Mutating a minibinder against a DUF6894 protein

The target is a DUF6894 domain-containing protein from Mycoplana dimorpha.

Target sequence: MPQYYFAITDNEGSQSPDDAFDLSDDNAAIQQARKTLAEMAVDGLPKDAAHPLAVRVYGPDRDLIAELRLDYSSEIYWSRCKNPPRNPTPGRSR

Starting minibinder: SKYSEEEREKIERRIRYPARFYFTMLHPEGGSPMALLSEKEKKELLRELFEIVEKYEKKGKLSDETKREIRKEFMKVIKEYYKKYIRPRLQ

Here is the predicted structure of the unmutated complex.
Amino acid sequence: MPQYYFAITDNEGSQSPDDAFDLSDDNAAIQQARKTLAEMAVDGLPKDAAHPLAVRVYGPDRDLIAELRLDYSSEIYWSRCKNPPRNPTPGRSR
Amino acid sequence: SKYSEEEREKIERRIRYPARFYFTMLHPEGGSPMALLSEKEKKELLRELFEIVEKYEKKGKLSDETKREIRKEFMKVIKEYYKKYIRPRLQ
Repeated sequence: MPQYYFAITDNEGSQSPDDAFDLSDDNAAIQQARKTLAEMAVDGLPKDAAHPLAVRVYGPDRDLIAELRLDYSSEIYWSRCKNPPRNPTPGRSR
Repeated sequence: SKYSEEEREKIERRIRYPARFYFTMLHPEGGSPMALLSEKEKKELLRELFEIVEKYEKKGKLSDETKREIRKEFMKVIKEYYKKYIRPRLQ
């Protein structure tokens, strides 16, 4: 059975478990990496797009065969103007 | 050495991701294996993994070889929790 290796990346850097895992093929290894990435997201989304969660999959020859990334971004429409009314009342929120 | 709240959260996150990875590899079929642990059991697991980090930190800086040893001890604890709490609950 082919052996696969994995590296986990988060906000603080990469962690590479040293263990090899016997999996049937590349697709099986990639599916385990997908499941791992989903499990990591349960602990919370990455803080921003500069700090993605990632799982890298290395094949039997120690070559990189896949990198699965979870990028999070948000755009928050803070209505600074939700506060000012159309009449001249200073500091009032909308 | 005591950790600030920020340092503790950082270490906790670095502990939980490898734990989730190892549980996923031990349980290749569906579901979320860590969800089968109670909150008390998760806290106990995290405490045990923190103690491993603290043990090696007190021995000096964390070299690549020391990080590898930490991961081996992590795997031992994770396998123990899987066998004790998760495997029986999977039927």

Every structure and every change in binding described here is computed, not measured.

Round 1. With the starting design as the reference, is Y22R predicted to bind tighter, looser or the same? Result: much looser. The binder's Tyr22, in its first helix, rests against target Pro17 and Phe21. The variant cannot be placed reliably on the target, but a flexible, charged arginine is probably a poor substitute for an aromatic ring beside these nonpolar residues.

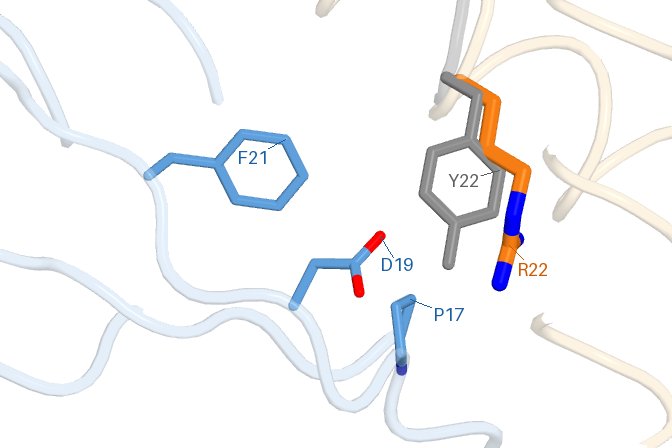
Y22R overlaid on the reference pose near target Pro17, Asp19 and Phe21, with the old side chain gray, the new one orange and target residues blue. Only one of the repeated predictions is pictured each time, with dashes for its possible hydrogen bonds; the description keeps to bonds found in a majority of the models.

Round 2. Claim: R68Q is a better predicted binder than the reference. Agree or disagree? Result: disagree; it is predicted to bind worse. Arg68, in the binder's third helix, forms a salt bridge with Asp18 in a target loop. The variant's pose is uncertain, but neutral glutamine cannot keep that charge pairing, which likely explains the loss.

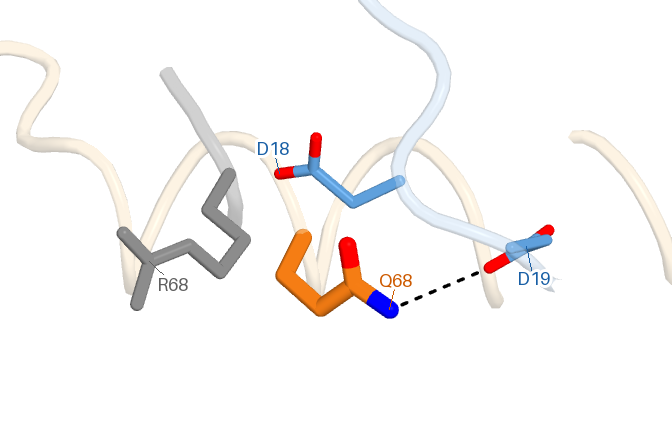
R68Q with target Asp18 and Asp19.

Round 3. Is Y17W/R20L expected to bind worse than the reference? Result: yes, worse. In the binder's first helix, Tyr17 touches target Asp10, Met40, Asp43 and Leu53, while Arg20 forms salt bridges with Glu39 and Asp43. No dependable pose emerges. Leucine gives up the charge and tryptophan adds bulk, so either could be responsible.

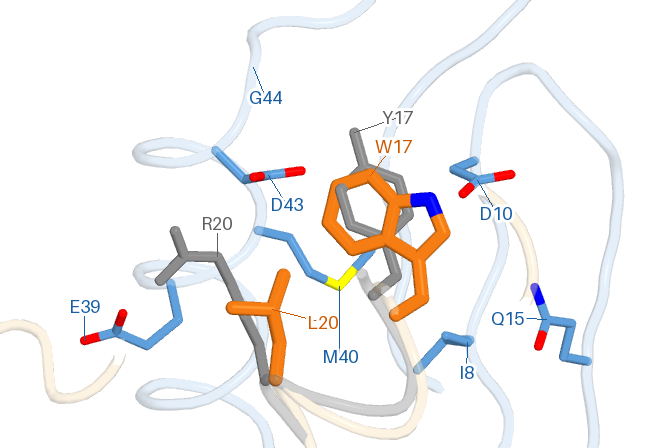
Y17W/R20L with target residues including Asp10, Glu39, Met40 and Asp43.

Round 4. True or false: K10E/S32K strengthens predicted binding. Result: false; it weakens. The binder's Lys10 lies against target Glu12, and its loop residue Ser32 hydrogen-bonds to target Glu39. Glu10 might repel Glu12, or the long lysine might not fit where serine does. With both changed and the pose unclear, neither can be singled out.

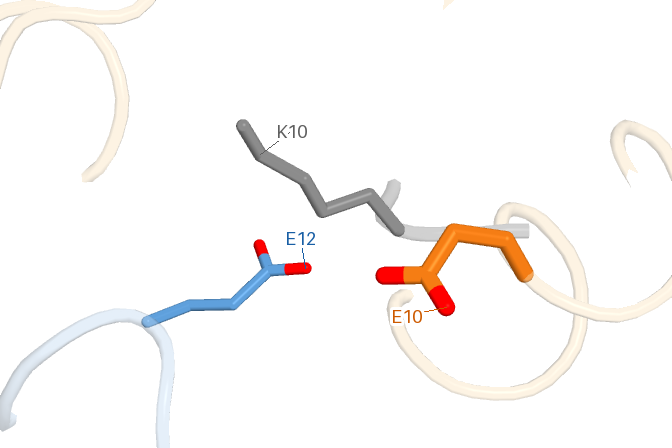
K10E with target Glu12.

Round 5. What is the verdict on E29D: tighter, looser or the same? Result: about the same in the prediction. The binder's loop residue Glu29 makes a backbone hydrogen bond with target Lys35. The shorter Asp29 only grazes that lysine, while binder Arg14 gains contact with target Gln15. The loop contact seems to matter little, and the reference stands.

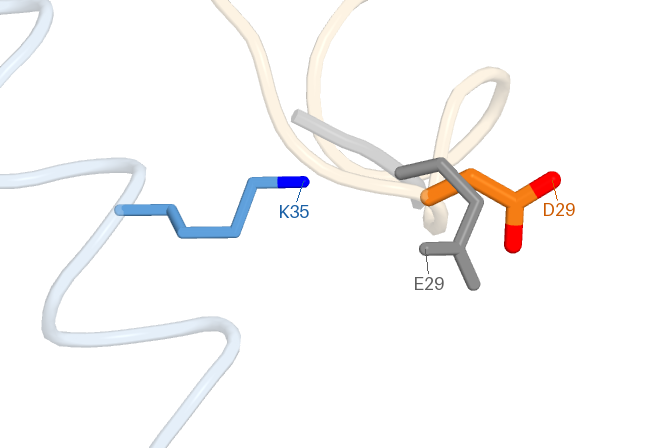
E29D with target Lys35.

Round 6. Claim: Y17S binds better than the reference. Do the predictions agree? Result: yes, it is modelled to bind better. The binder trades Tyr17's broad contact with target Asp10, Met40, Asp43 and Leu53 for a hydrogen bond from Ser17 to Asp10. Binder Arg13 also comes to lie against target Glu12. A well-placed hydroxyl appears to be worth more here than a large ring. Y17S joins the reference.

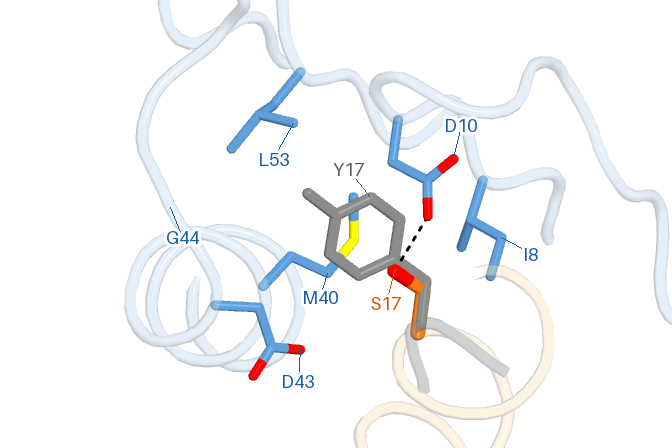
Y17S with target residues including Asp10, Met40, Asp43 and Leu53.

Round 7. Is R13Q/R68Y a worse predicted binder than the reference? Result: yes, far worse. The binder's Arg13 and Arg68, on separate helices, form salt bridges with target Glu12 and Asp18 respectively. Both replacements are neutral, and no convincing complex results. Lost charge pairing is a plausible cause, though each mutation's share is unknown.

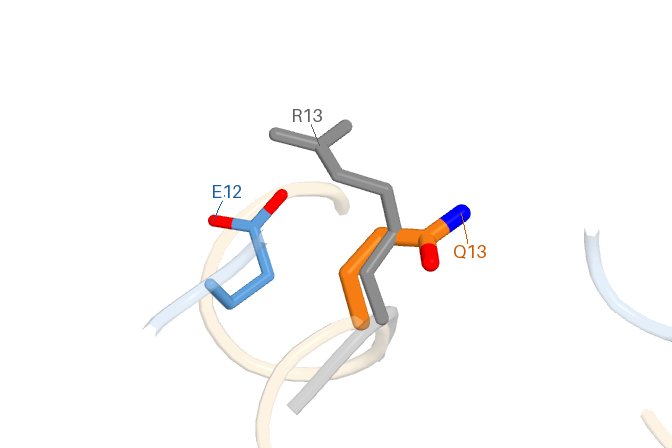
R13Q with target Glu12.

Round 8. True or false: R13E/R68E improves computed binding. Result: false; it becomes much weaker. The same binder arginines now turn acidic. The pose is unresolved, but in the reference arrangement each glutamate would face a like charge, target Glu12 or Asp18, presumably turning attraction into repulsion.

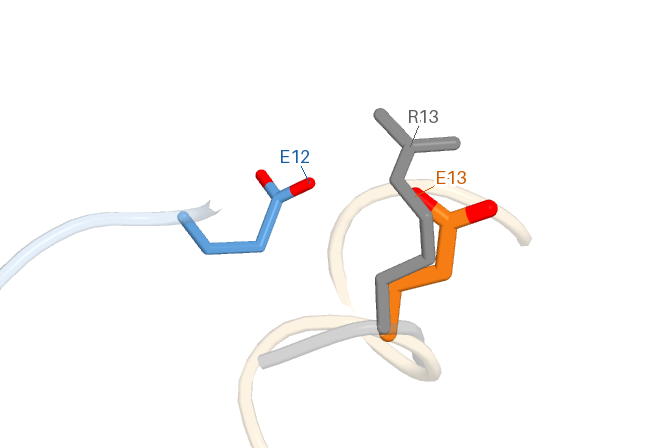
R13E with target Glu12.

Round 9. Does P33E/K72Y make predicted binding tighter, looser or no different? Result: much looser. The binder's loop residue Pro33 only brushes target Glu39, and Lys72, in the third helix, has no lasting contact with the target. The variant has no trustworthy pose, and such sparse contacts do not explain the large drop. Perhaps the loop needs proline's rigidity, or a new acid sits badly near Glu39.

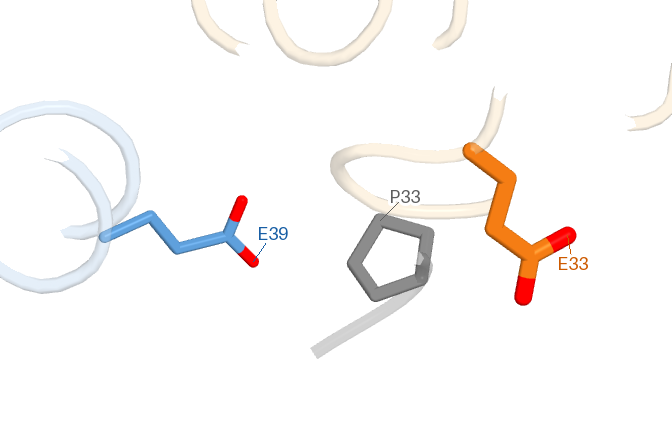
P33E with target Glu39.

Round 10. Claim: F21Q is expected to outdo the reference. Agree or disagree? Result: disagree; it is predicted to bind far worse. The binder's Phe21 nestles among target Phe6, Pro17, Phe21 and Thr36, a largely hydrophobic patch. With glutamine, the placement becomes unreliable. A polar amide probably cannot fill the ring's space and is costly to bury there.

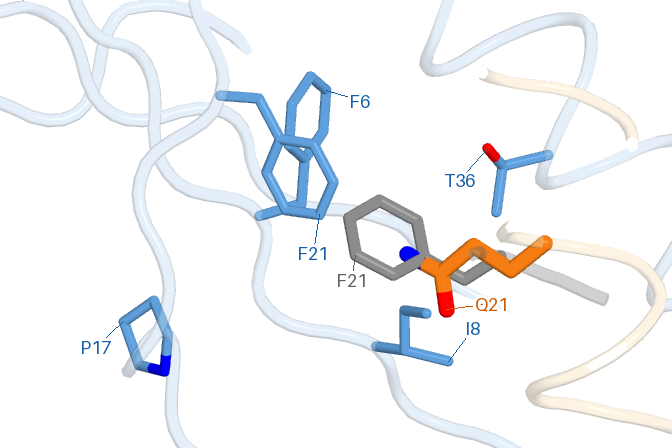
F21Q with target Phe6, Ile8, Pro17, Phe21 and Thr36.

Round 11. Is H27E modelled to bind worse than the reference? Result: no, they are comparable. The binder's loop residue His27 hardly reaches target Lys35, and Glu27 makes a backbone hydrogen bond with it. No salt bridge appears, which may be why the added charge brings no clear benefit. The mutation is not kept.

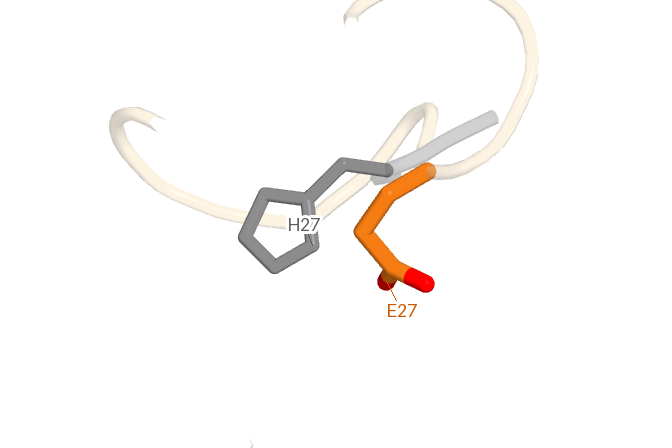
H27E, with no target residue near enough to draw.

Round 12. True or false: M25H strengthens the predicted interaction. Result: false; it is much weaker. Met25, near the end of the binder's first helix, fits against target Phe6, Phe21, Leu23 and Gln32. The variant's position is uncertain. Methionine is flexible and nonpolar, and a rigid, polar histidine ring probably suits this mostly greasy surface poorly.

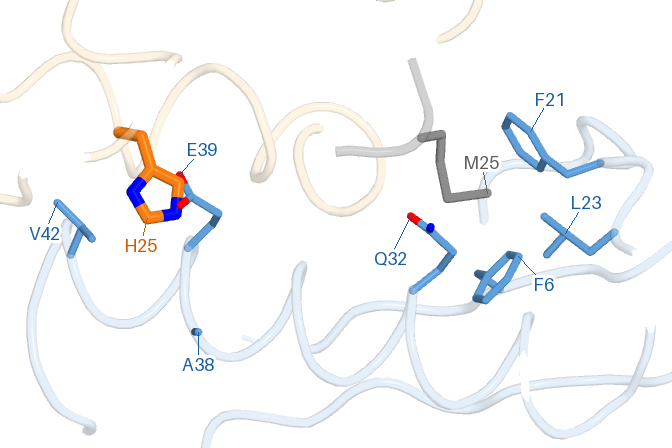
M25H overlaid on the reference pose, with target residues including Phe6, Phe21, Leu23 and Gln32.

Round 13. What is the predicted verdict on F21Y/P28I: tighter, looser or the same? Result: much looser. Tyrosine adds a hydroxyl to binder Phe21 in its hydrophobic patch, while isoleucine replaces the loop's Pro28, which only skims target Gln32. No reliable pose is found. A cost for burying polarity would agree with F21Q, but an altered loop shape could also be responsible.

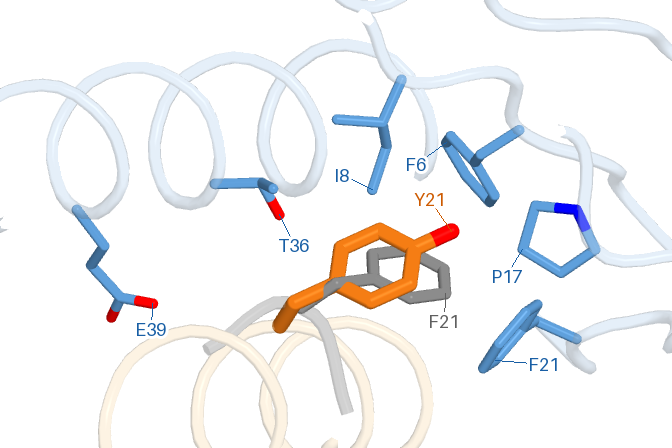
F21Y with target residues including Phe6, Ile8, Pro17, Phe21 and Thr36.

Round 14. Claim: E29N improves on the reference. Agree or disagree? Result: disagree; predicted binding is about equal. Like aspartate before it, the binder's Asn29 loses the backbone hydrogen bond and stays only in faint contact with target Lys35. Neither glutamate's length nor its charge seems necessary, and the reference is unchanged.

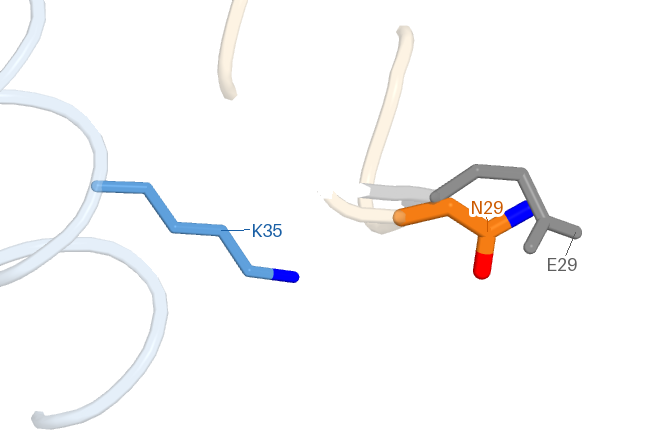
E29N with target Lys35.

Round 15. Is S17L expected to bind worse than the reference? Result: yes, far worse. Leucine cannot make the hydrogen bond from binder Ser17 to target Asp10, and the pose becomes doubtful. Size alone is an unlikely explanation, since the larger tyrosine gives a plausible complex. A branched, wholly nonpolar side chain may simply sit badly beside the aspartate.

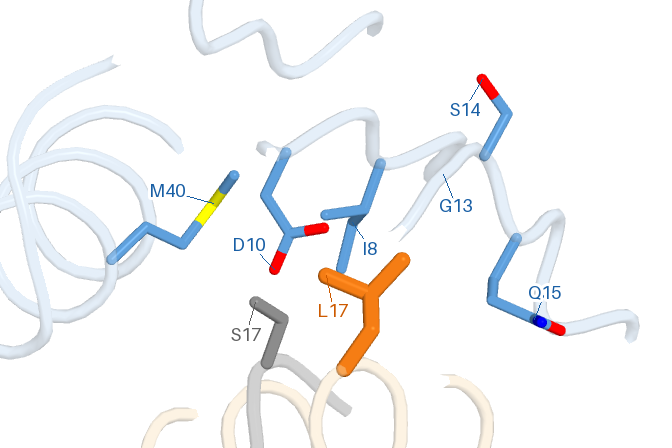
S17L with target residues including Ile8, Asp10, Gln15 and Met40.

Round 16. True or false: H27Y/G30A strengthens computed binding. Result: true, it improves. The binder's loop residues His27 and Gly30 only graze target Lys35, and neither replacement keeps a stable contact with the target. Elsewhere, binder Arg71 gains a salt bridge with target Asp19. The benefit may be indirect, through loop shape, and cannot be assigned to either mutation alone. Both join Y17S in the reference.

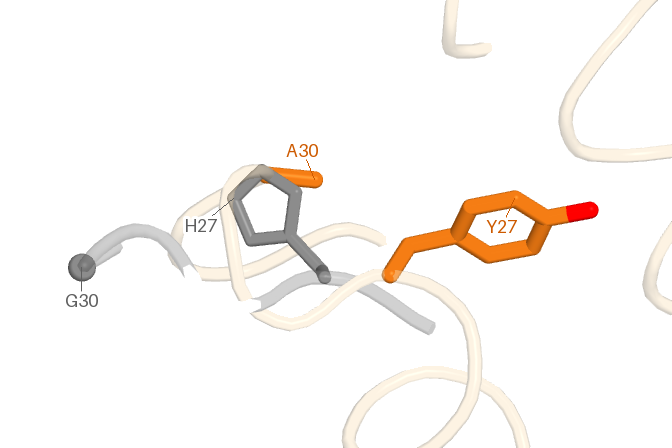
H27Y/G30A, with no target residue close enough to show.

Round 17. Is T24G predicted to be tighter, looser or the same? Result: much looser. Thr24, in the binder's first helix, makes a backbone hydrogen bond with target Gln32 and leans on Lys35. Glycine scarcely meets either. Binder Arg20 loses its salt bridge with target Glu39, and binder Arg14 and Pro18 lose contact with target Glu12 and Gln15. New contacts with target Ile8, Ala20 and Gln32 do not compensate. Glycine probably both leaves a gap and loosens the helix.

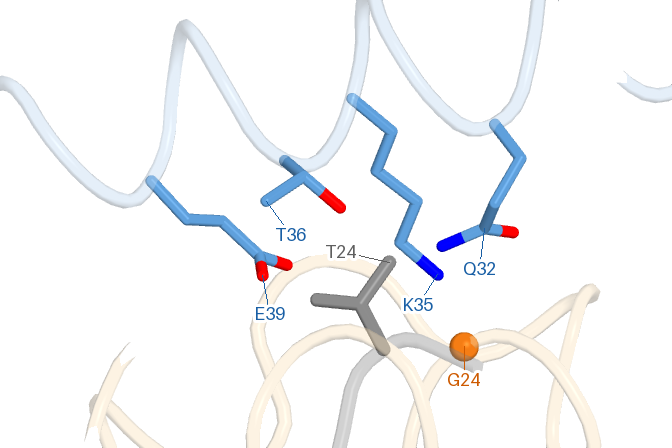
T24G with target Gln32, Lys35, Thr36 and Glu39.

Round 18. Claim: P18L is a better predicted binder than the reference. Agree or disagree? Result: agree, it is predicted to bind better. The binder's Pro18 touches target Ile8 and Gln15. Leu18 keeps only Gln15, but binder Phe21 now reaches Ile8 and binder Lys10 meets target Glu12. Proline lacks the backbone hydrogen that a helix uses for bonding, so leucine may let the first helix settle more favorably. P18L is kept.

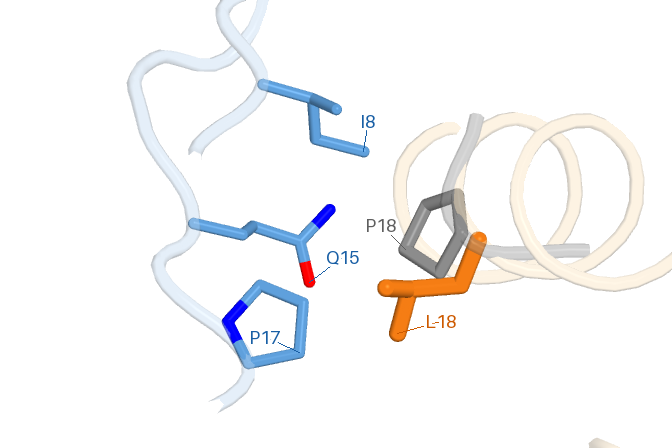
P18L with target Ile8, Gln15 and Pro17.

The best design overall carries Y17S/P18L/H27Y/G30A. It is predicted to bind far better than the starting design, and its interface is modelled with confidence.

Final sequence: SKYSEEEREKIERRIRSLARFYFTMLYPEAGSPMALLSEKEKKELLRELFEIVEKYEKKGKLSDETKREIRKEFMKVIKEYYKKYIRPRLQ

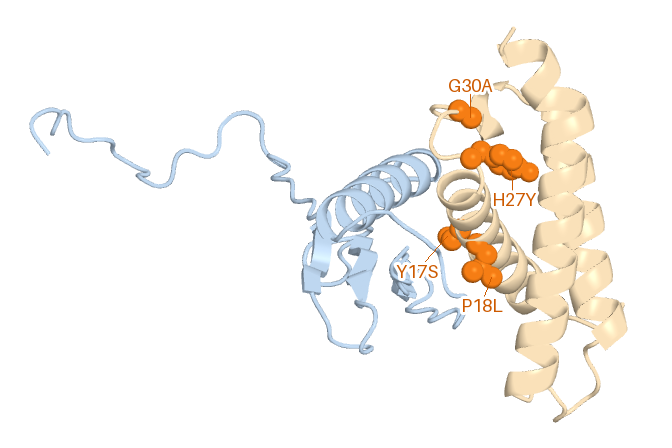
The final complex, with the target pale blue, the binder pale orange and the side chains that differ from the start shown as orange spheres.

What does this target want from a binder? The predictions favor a nonpolar center on the first helix, with binder Phe21, Tyr22 and Met25 covering the patch around target Phe6, Ile8, Pro17 and Phe21. The polar or charged replacements tried there all fare badly. Nearby, they favor a small hydrogen-bonding serine at position 17 facing target Asp10, leucine over proline at 18, and threonine over glycine at 24.

Around that center, they favor positive charge against the target's acids: binder Arg13 with Glu12, Arg20 with Glu39 and Asp43, Arg68 with Asp18, and Arg71 with Asp19. Only Arg68 is tested alone, so its case is the clearest. The binder's loop tolerates several side chains at positions 27 and 29, and does better with Tyr27 and Ala30 together.

The predictions argue against polarity in the hydrophobic center, neutral or acidic replacements for the salt-bridging arginines, leucine at 17 and glycine at 24. Changes to binder Lys10, Pro28, Ser32, Pro33 and Lys72 also call for caution, although each loses only as part of a pair.